The target was an SDR family oxidoreductase from Brachybacterium.

Target sequence: MRSGGVLVNVSSGAATTGAPGEYVHYAAAKAGVDALTKGLAIEVAPRGIRVIGVAPGTVDTQVHADAGEPGRPERIARMHPMGRVGRPEEIASVIAFALSADAGYVAGTTIRAAGGV

Starting antibody Fv: VH: EVQLVESGGGLVQPGGSLRLSCVASGLTSGLLVMSWVRQAPGKGLEWVSAIDDIGGSTYYSDSVKGRFTISRDSSMNTLYLQMDSLRVEDTAVYFCARLPQFALGPGILLFNSEFYWGQGTLVTVSS VL: QSVVTQPPSVSAAPGQKVTISCSGGSFINVLSFVSWYQQLPGTAPKLLIYDNSKRPSGIPDRFSGSKSGTSATLDITGLQTGDEADYYCGTVDIFSSSFVFGGGTKLTVL

The predicted pose of the binder on its target:
Amino acid sequence: MRSGGVLVNVSSGAATTGAPGEYVHYAAAKAGVDALTKGLAIEVAPRGIRVIGVAPGTVDTQVHADAGEPGRPERIARMHPMGRVGRPEEIASVIAFALSADAGYVAGTTIRAAGGV
Amino acid sequence: EVQLVESGGGLVQPGGSLRLSCVASGLTSGLLVMSWVRQAPGKGLEWVSAIDDIGGSTYYSDSVKGRFTISRDSSMNTLYLQMDSLRVEDTAVYFCARLPQFALGPGILLFNSEFYWGQGTLVTVSS
Amino acid sequence: QSVVTQPPSVSAAPGQKVTISCSGGSFINVLSFVSWYQQLPGTAPKLLIYDNSKRPSGIPDRFSGSKSGTSATLDITGLQTGDEADYYCGTVDIFSSSFVFGGGTKLTVL
């Protein structure tokens, strides 16, 4: 059972890269989420509430945009330091860690789960 | 021990109003996010509304938006639901609850530390 | 919003295992956290499972939850006559800031 509640803010790797040539408005919104994570964490910490961001990179899903761009997952994989895109369960595991007691001192920061990007 | 006790239910005509209360005792972390959930006779559970004490925002299902107003009095650990322009289909047992999680906004997820349900209060909207 | 779907009923004999599914298109996905509720006749709902698979204190381990892809399940082993109840799954709609329950499943113990 988690103590005091946990706020998880889902961000994106775009918040730090800026997503040039793709999604600059999305990147700006997600950078705002990252700033909110820090500010809110400080405000609610006295209540025993932790605030943690999770910033996924590219994740392979059954309905991923590769139906509209068939080669995109392969192109993205070649551009990743780990040679692959992430799996949905890898992001879920990071969120599960953020909720766990093992993350009890993790607050006001964003965990980037983007394969080195 | 945490207890949630609802009151204010009763019989009302269509177009009428009622105000429900939920008094929470024994909470250690304040209200956090609290919800109203209703169940029409013989039907399933339907989430109605929520309020948070983090940003102070309120949330409503489409079925009640514009007619119901959720509010709180943190000094008394009390949650309210003002129900206006009541319809027959609003007939239900109304529960207050602290559910395991809620979304405060796009991608902003709260996971509650403690989980509770009240015993419910019956609202009947009938001519 | 998409409907969160459960079978309307399931049945099994005492001592048996029963599995109740919960699926809902966009509501049950990689970022979803599913909770399960038991409602005995004439009573308020009670939380059985939260965060997909965790049990609150006082819930025996013969109740277990899991989530895979776009589906979540509640398993009940060692079925007892007192388990006869309605069972609901629930999850957050992260895009509309709302909570969604499944339609409910009536468990009959034969």
């Amino acid at each position: 059972m988690r103590s005091g509640g946990v706020l998880v803010n889902v961000s994106s790797g775009a918040a730090t890269t800026g997503a040039p040539g793709e999604y600059v408005h999305y990147a700006a919104a997600k950078a705002g989420v990252d700033a909110l994570t820090k500010g809110l964490a400080i405000e609610v910490a006295p209540r025993g509430i932790r605030v943690i961001g999770v910033a996924p990179g590219t994740v392979d899903t059954q309905v991923h945009a590769d139906a509209g761009e068939p080669g995109r997952p392969e192109r993205i994989a070649r551009m990743h330091p780990m040679g692959r895109v992430g799996r949905p369960e890898e992001i879920a595991s990071v969120i599960a860690f953020a909720l766990s007691a093992d993350a009890g001192y993790v607050a006001g920061t964003t965990i980037r789960a983007a394969g080195g990007v | 021990e945490v207890q949630l006790v609802e009151s204010g239910g009763g019989l009302v005509q269509p177009g009428g109003s009622l105000r429900l209360s939920c008094v929470a005792s024994g909470l250690t972390s304040g209200l956090l996010v609290m919800s109203w959930v209703r169940q029409a006779p013989g039907k399933g559970l339907e989430w109605v509304s929520a309020i948070d004490d983090i940003g102070g925002s309120t949330y409503y299902s489409d079925s009640v938006k514009g007619r119901f107003t959720i509010s709180r009095d943190s000094s008394m650990n009390t949650l309210y639901l003002q129900m206006d322009s009541l319809r027959v289909e609003d007939t239900a047992v109304y529960f207050c609850a602290r559910l395991p999680q809620f979304a405060l906004g796009p991608g902003i997820l709260l996971f509650n530390s403690e989980f509770y349900w009240g015993q419910g209060t019956l609202v009947t909207v009938s001519s | 919003q998409s409907v969160v779907t459960q079978p309307p009923s399931v049945s099994a004999a005492p001592g048996q295992k029963v599995t109740i599914s919960c699926s809902g298109g966009s509501f049950i996905n990689v970022l979803s956290f599913v909770s399960w509720y038991q409602q005995l006749p004439g009573t308020a709902p009670k939380l059985l499972i939260y965060d997909n698979s965790k049990r609150p204190s006082g819930i025996p381990d013969r109740f277990s939850g899991s989530k895979s892809g776009t589906s979540a399940t509640l398993d009940i082993t060692g079925l007892q006559t007192g388990d006869e109840a309605d069972y609901y799954c629930g999850t957050v709609d992260i895009f509309s800031s709302s909570f969604v329950f499944g339609g409910g499943t009536k468990l009959t113990v034969l």

All structures and binding effects described here were computed, not measured.

## Variant 1

Owing to H:L104T, H:G107L and H:F111K, the complex was predicted to weaken greatly. (H: and L: mark the binder's heavy and light chains, target residues have no prefix, and each chain is numbered sequentially.)

In the starting design, the initial reference, these CDR-H3 residues lay along a target strand. H:L104 packed against L7, H:G107 and H:F111 made backbone hydrogen bonds with V10 and V6, and the H:F111 ring rested on V8 and L99. The variant could not be placed reliably. A charged lysine probably suited that nonpolar patch poorly, though its effect was not isolated.

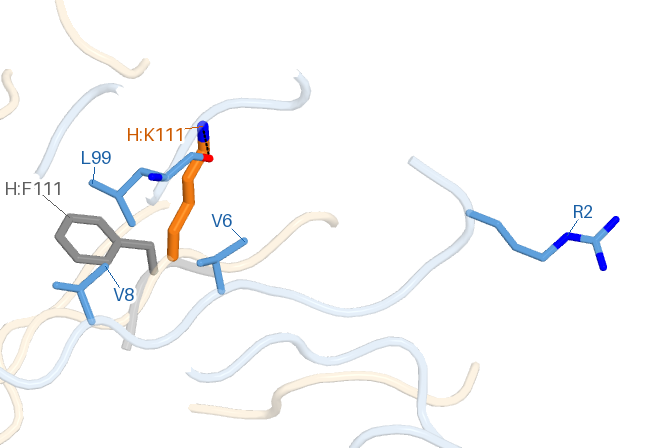
H:F111K near R2, V6, V8 and L99, with the old side chain gray, the new one orange and target residues blue. Each close-up shows one of several predicted models, with close polar atoms joined by dashes; a bond that most other predictions lack is treated as absent in the text.

## Variant 2

In the modelled complex, the H:L110N, H:N112L variant bound far less favorably than the reference. H:L110 had packed against L7, while H:N112 only grazed G5. No dependable binding mode emerged. Replacing a leucine pairing with a polar amide was a plausible cause.

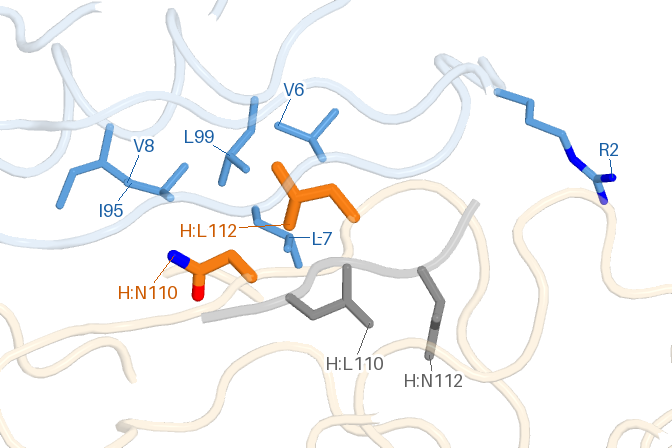
H:L110N and H:N112L with target residues V6, L7, V8, I95 and L99.

## Variant 3

For H:F111Y with H:N112Y, the predicted verdict was an impaired binder. Its position on the target was uncertain. The added hydroxyl at H:111 may have been unwelcome beside V8 and L99, but the larger side chain near G5 could also have mattered.

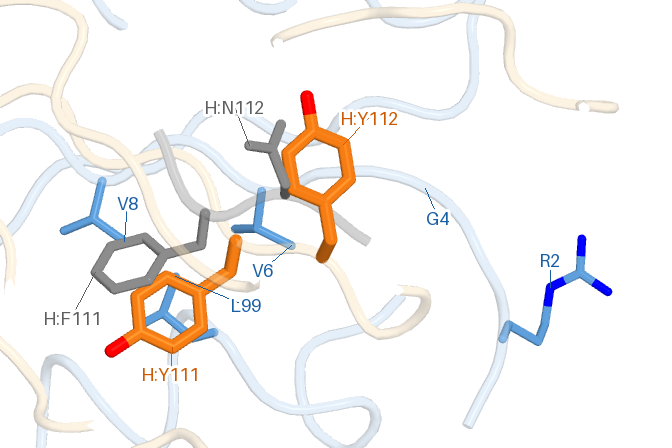
H:F111Y and H:N112Y with target residues R2, G4, V6, V8 and L99.

## Variant 4

Computed affinity following H:L104Y and H:N112Y turned out lower. With no trustworthy pose, neither tyrosine's contacts could be read. A bulky ring may have fitted against L7 less well than H:L104 had, although the two mutations were not separated.

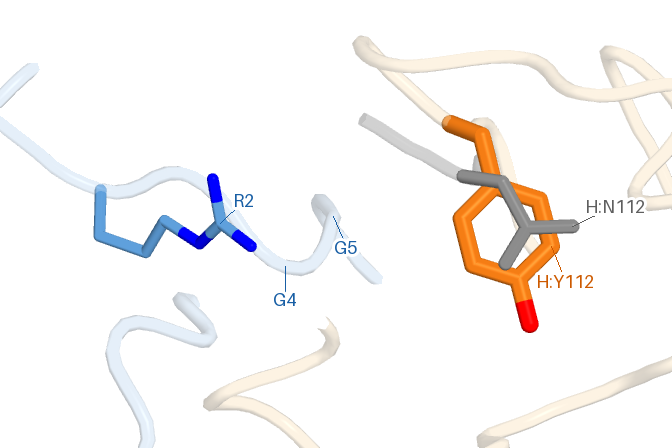
H:N112Y beside target residues R2, G4 and G5.

## Variant 5

Owing to H:N112Y and L:V30I, the modelled complex weakened. In CDR-L1, L:I30 sat against the helix residue P88, as valine had. H:Y112 held no consistent contact, whereas asparagine had brushed G5. These small differences did not explain the decline.

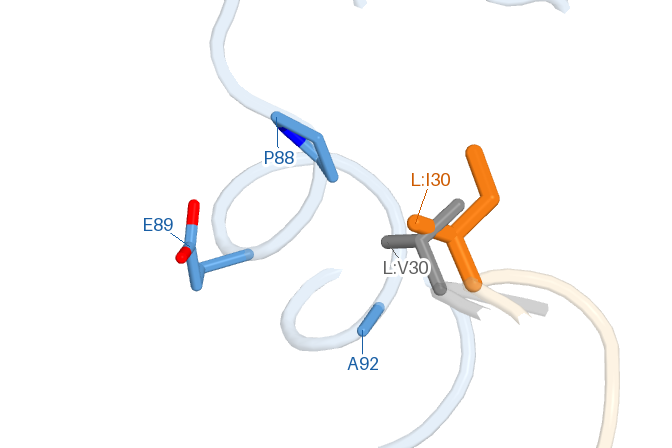
L:V30I beside target residues P88, E89 and A92.

## Variant 6

The H:L104Y, H:L109K, L:F33M variant was predicted to bind much less favorably than the reference. Previously, H:L104 had met L7, the H:L109 backbone had bonded to V8, and L:F33 had covered I95 and L99. No reliable arrangement replaced these contacts. Both a charge beside the hydrophobic strand and the loss of a ring against the helix could have contributed.

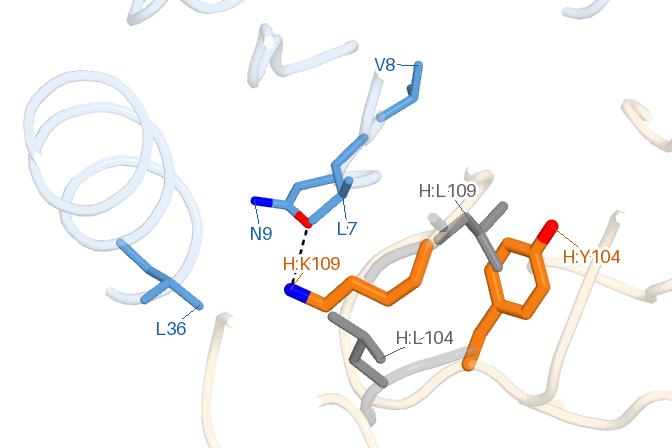
H:L109K and H:L104Y with target residues L7, V8, N9 and L36.

## Variant 7

For H:G107V with H:L109I, the computed verdict was a roughly equivalent binder, and the reference was retained. Both positions kept their backbone hydrogen bonds, to V10 and V8 respectively. Valine and isoleucine are β-branched and suit an extended backbone, which may be why the pairing tolerated them.

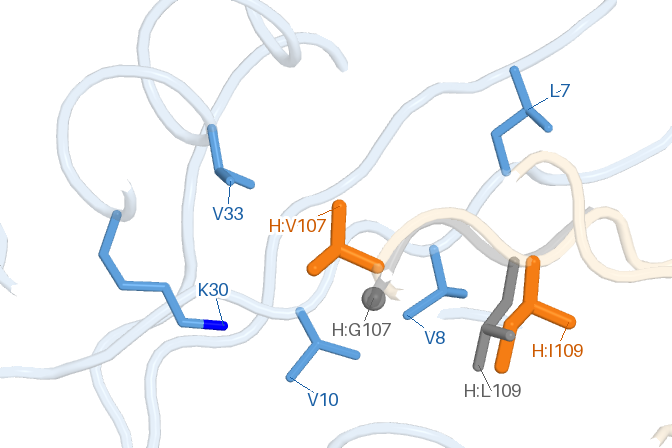
H:G107V and H:L109I with target residues L7, V8, V10, K30 and V33.

## Variant 8

Predicted affinity following H:G107P, H:N112Y and H:S113T turned out far lower. H:G107 had bonded to the V10 backbone, while H:N112 and H:S113 had only skimmed the target's R2 to G5 stretch. The variant had no well-defined pose. Proline lacks an amide hydrogen and restricts the backbone, so it may have disrupted the strand pairing.

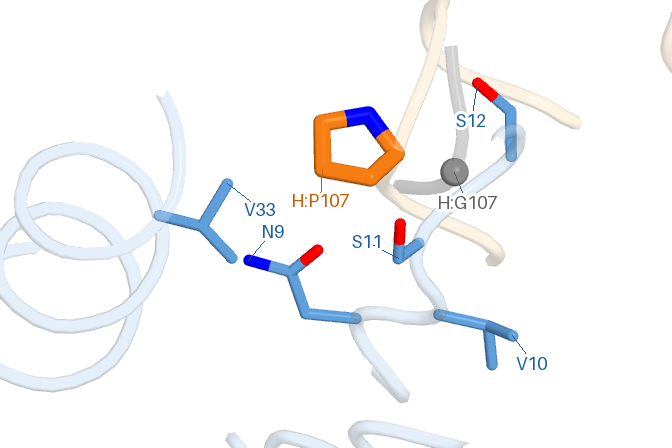
H:G107P with target residues N9, V10, S11, S12 and V33.

## Variant 9

Owing to H:D53H, H:L104F and L:Y50F, the complex was predicted to weaken sharply. H:D53 in CDR-H2 had held R47 through a salt bridge and a backbone hydrogen bond. H:L104 had contacted L7, and the framework residue L:Y50 had scarcely reached R2. The new geometry was uncertain, but removing the negative charge opposite R47 was a likely contributor.

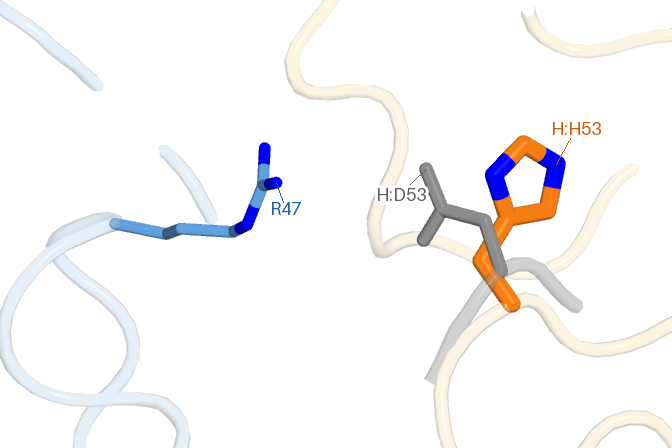
H:D53H beside target residue R47.

## Variant 10

In the modelled complex, the H:L32I, H:G107I, H:N112Y variant bound more favorably than the reference, and replaced it. H:I107 kept the backbone bond to V10 and added packing against the helix residue V33, which glycine had no side chain to reach. In CDR-H1, H:I32 contacted R47 as well as I49, while in CDR-H3, H:Y112 settled onto G5. Elsewhere, H:S29 gained packing against R47, and H:D53 lost its backbone hydrogen bond to that residue.

The added packing probably helped, but no single mutation could be credited. H:N112Y had also appeared in several poorer variants, so it did not ensure a gain.

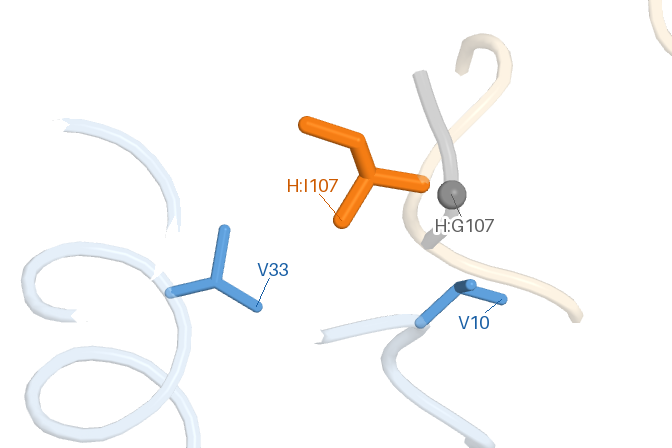
H:G107I with target residues V10 and V33.

## Variant 11

For H:G30D, H:G55V and L:D51N together, the predicted verdict was an improved binder, which became the reference. Where glycine had lightly touched R47 and I49, H:D30 packed against R47 and formed a salt bridge with it. H:55 had no lasting target contact before or after, and L:51 stayed in marginal contact with L99.

H:S29 and H:I32 gave up their R47 contacts, while H:I108 gained packing against L36, and H:L109 against V8 and V10. The new charge pair, the closer CDR-H3 fit, or both could have accounted for the gain.

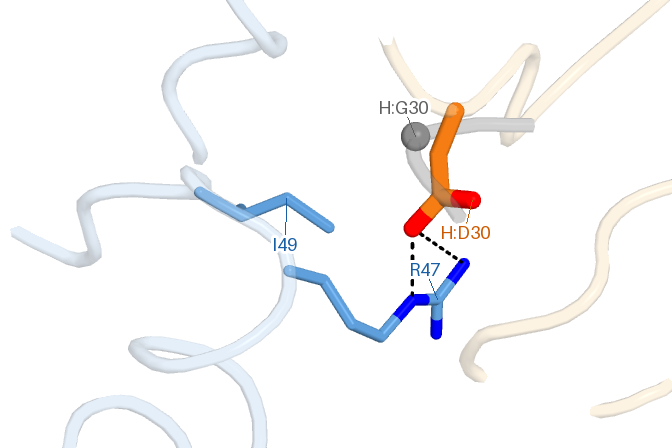
H:G30D with target residues R47 and I49.

## Variant 12

Computed affinity following H:I107V and L:N51D turned out essentially unchanged, and neither mutation was kept. Valine preserved both the V10 backbone bond and the V33 packing, suggesting that isoleucine's extra carbon was dispensable. The restored L:D51 grazed L99 just as asparagine had.

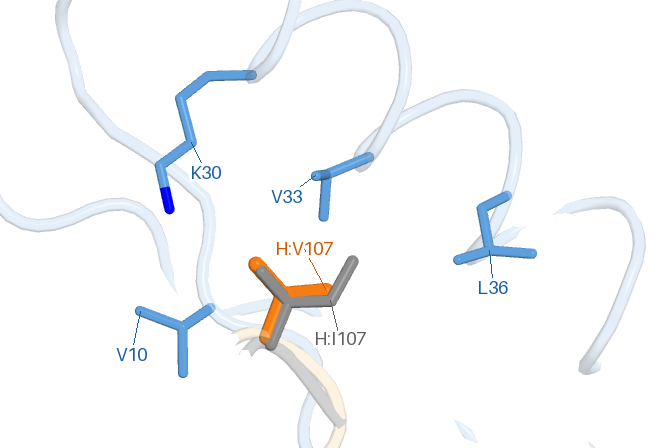
H:I107V with target residues V10, K30, V33 and L36.

## Variant 13

Owing to H:D30W, H:I108L and L:F33V, the modelled complex weakened severely. In the reference, H:D30 had paired with R47, H:I108 had packed against L7 and L36, and L:F33 against A92 and I95. The variant could not be positioned with confidence. It removed a charge, altered side-chain branching along the strand and replaced a ring with a small side chain, any of which might have been costly.

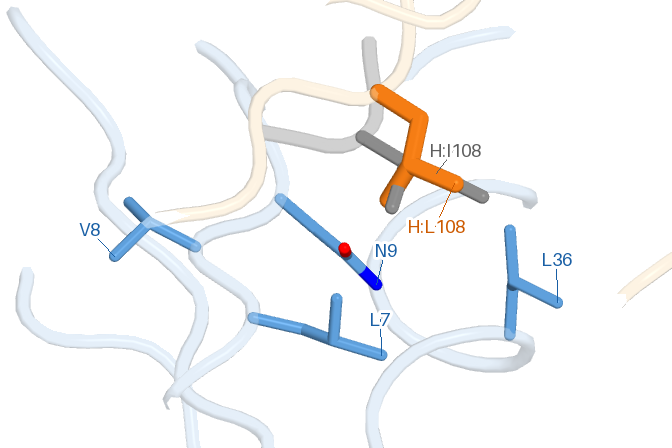
H:I108L, with the variant laid onto the reference's pose, near target residues L7, V8, N9 and L36.

## Variant 14

The H:T28I, H:F115A variant was predicted to bind more favorably than the reference, and was adopted. H:T28 in CDR-H1 had brushed R2, but isoleucine made no steady target contact, and neither did either residue at H:115 in CDR-H3.

Elsewhere, H:S29 regained a backbone hydrogen bond to R47, and L:V30 and L:L31 picked up packing against E89 and I91 respectively. The H:D30 salt bridge disappeared, as did the packing of H:I108 on L7 and H:L109 on V8. Direct contacts did not explain the gain, which may have reflected a shift in the loops.

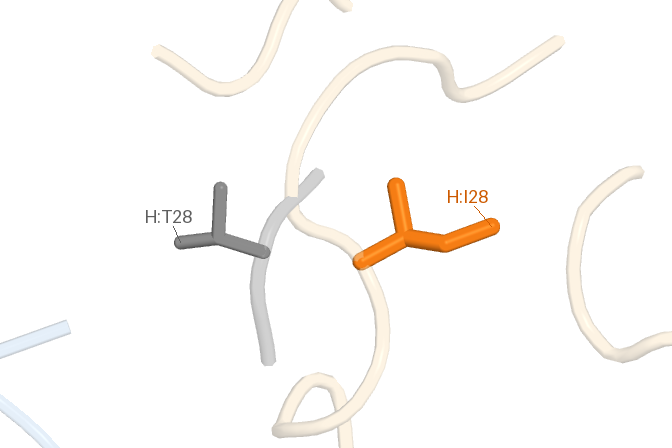
H:T28I, with the old binder laid onto the new pose and no target residue close enough to draw.

## The final design and the target's preferences

Variant 14 was the best overall, with predicted binding far better than the start. It carried H:T28I, H:G30D, H:L32I, H:G55V, H:G107I, H:N112Y, H:F115A and L:D51N.

Final sequence: VH: EVQLVESGGGLVQPGGSLRLSCVASGLISDLIVMSWVRQAPGKGLEWVSAIDDIVGSTYYSDSVKGRFTISRDSSMNTLYLQMDSLRVEDTAVYFCARLPQFALGPIILLFYSEAYWGQGTLVTVSS VL: QSVVTQPPSVSAAPGQKVTISCSGGSFINVLSFVSWYQQLPGTAPKLLIYNNSKRPSGIPDRFSGSKSGTSATLDITGLQTGDEADYYCGTVDIFSSSFVFGGGTKLTVL

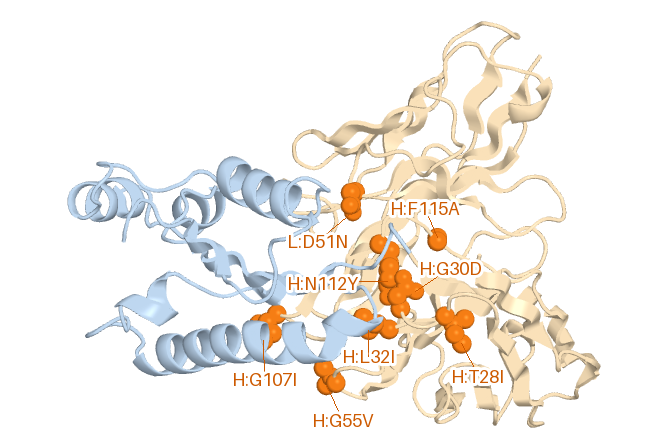
The whole final complex, with the target pale blue, the binder pale orange and side chains that differ from the start as orange spheres.

The predictions favored a hydrophobic CDR-H3 paired with the target strand, through backbone bonds from H:107, H:109 and H:111 to V10, V8 and V6. Isoleucine or valine suited H:107 against V33. In the confidently modelled final interface, H:L109 met V10, H:L110 met L7, H:F111 covered V8 and L99, and H:Y112 lay on G5.

Around this core, the favored design kept the acidic H:D53 opposite R47, with H:S29 adding a hydrogen bond. H:D30 and H:I32 packed against I49, and H:I54 against L40. The nonpolar L:V30 and L:L31 and the aromatic L:F33 covered the helical surface from P88 to L99.

The predictions disfavored variants with proline at H:107, polar or charged replacements at H:109 to H:111, or substitutions of H:D53, H:L104 or L:F33. Each of these was tried alongside other mutations, so its individual cost remained an inference.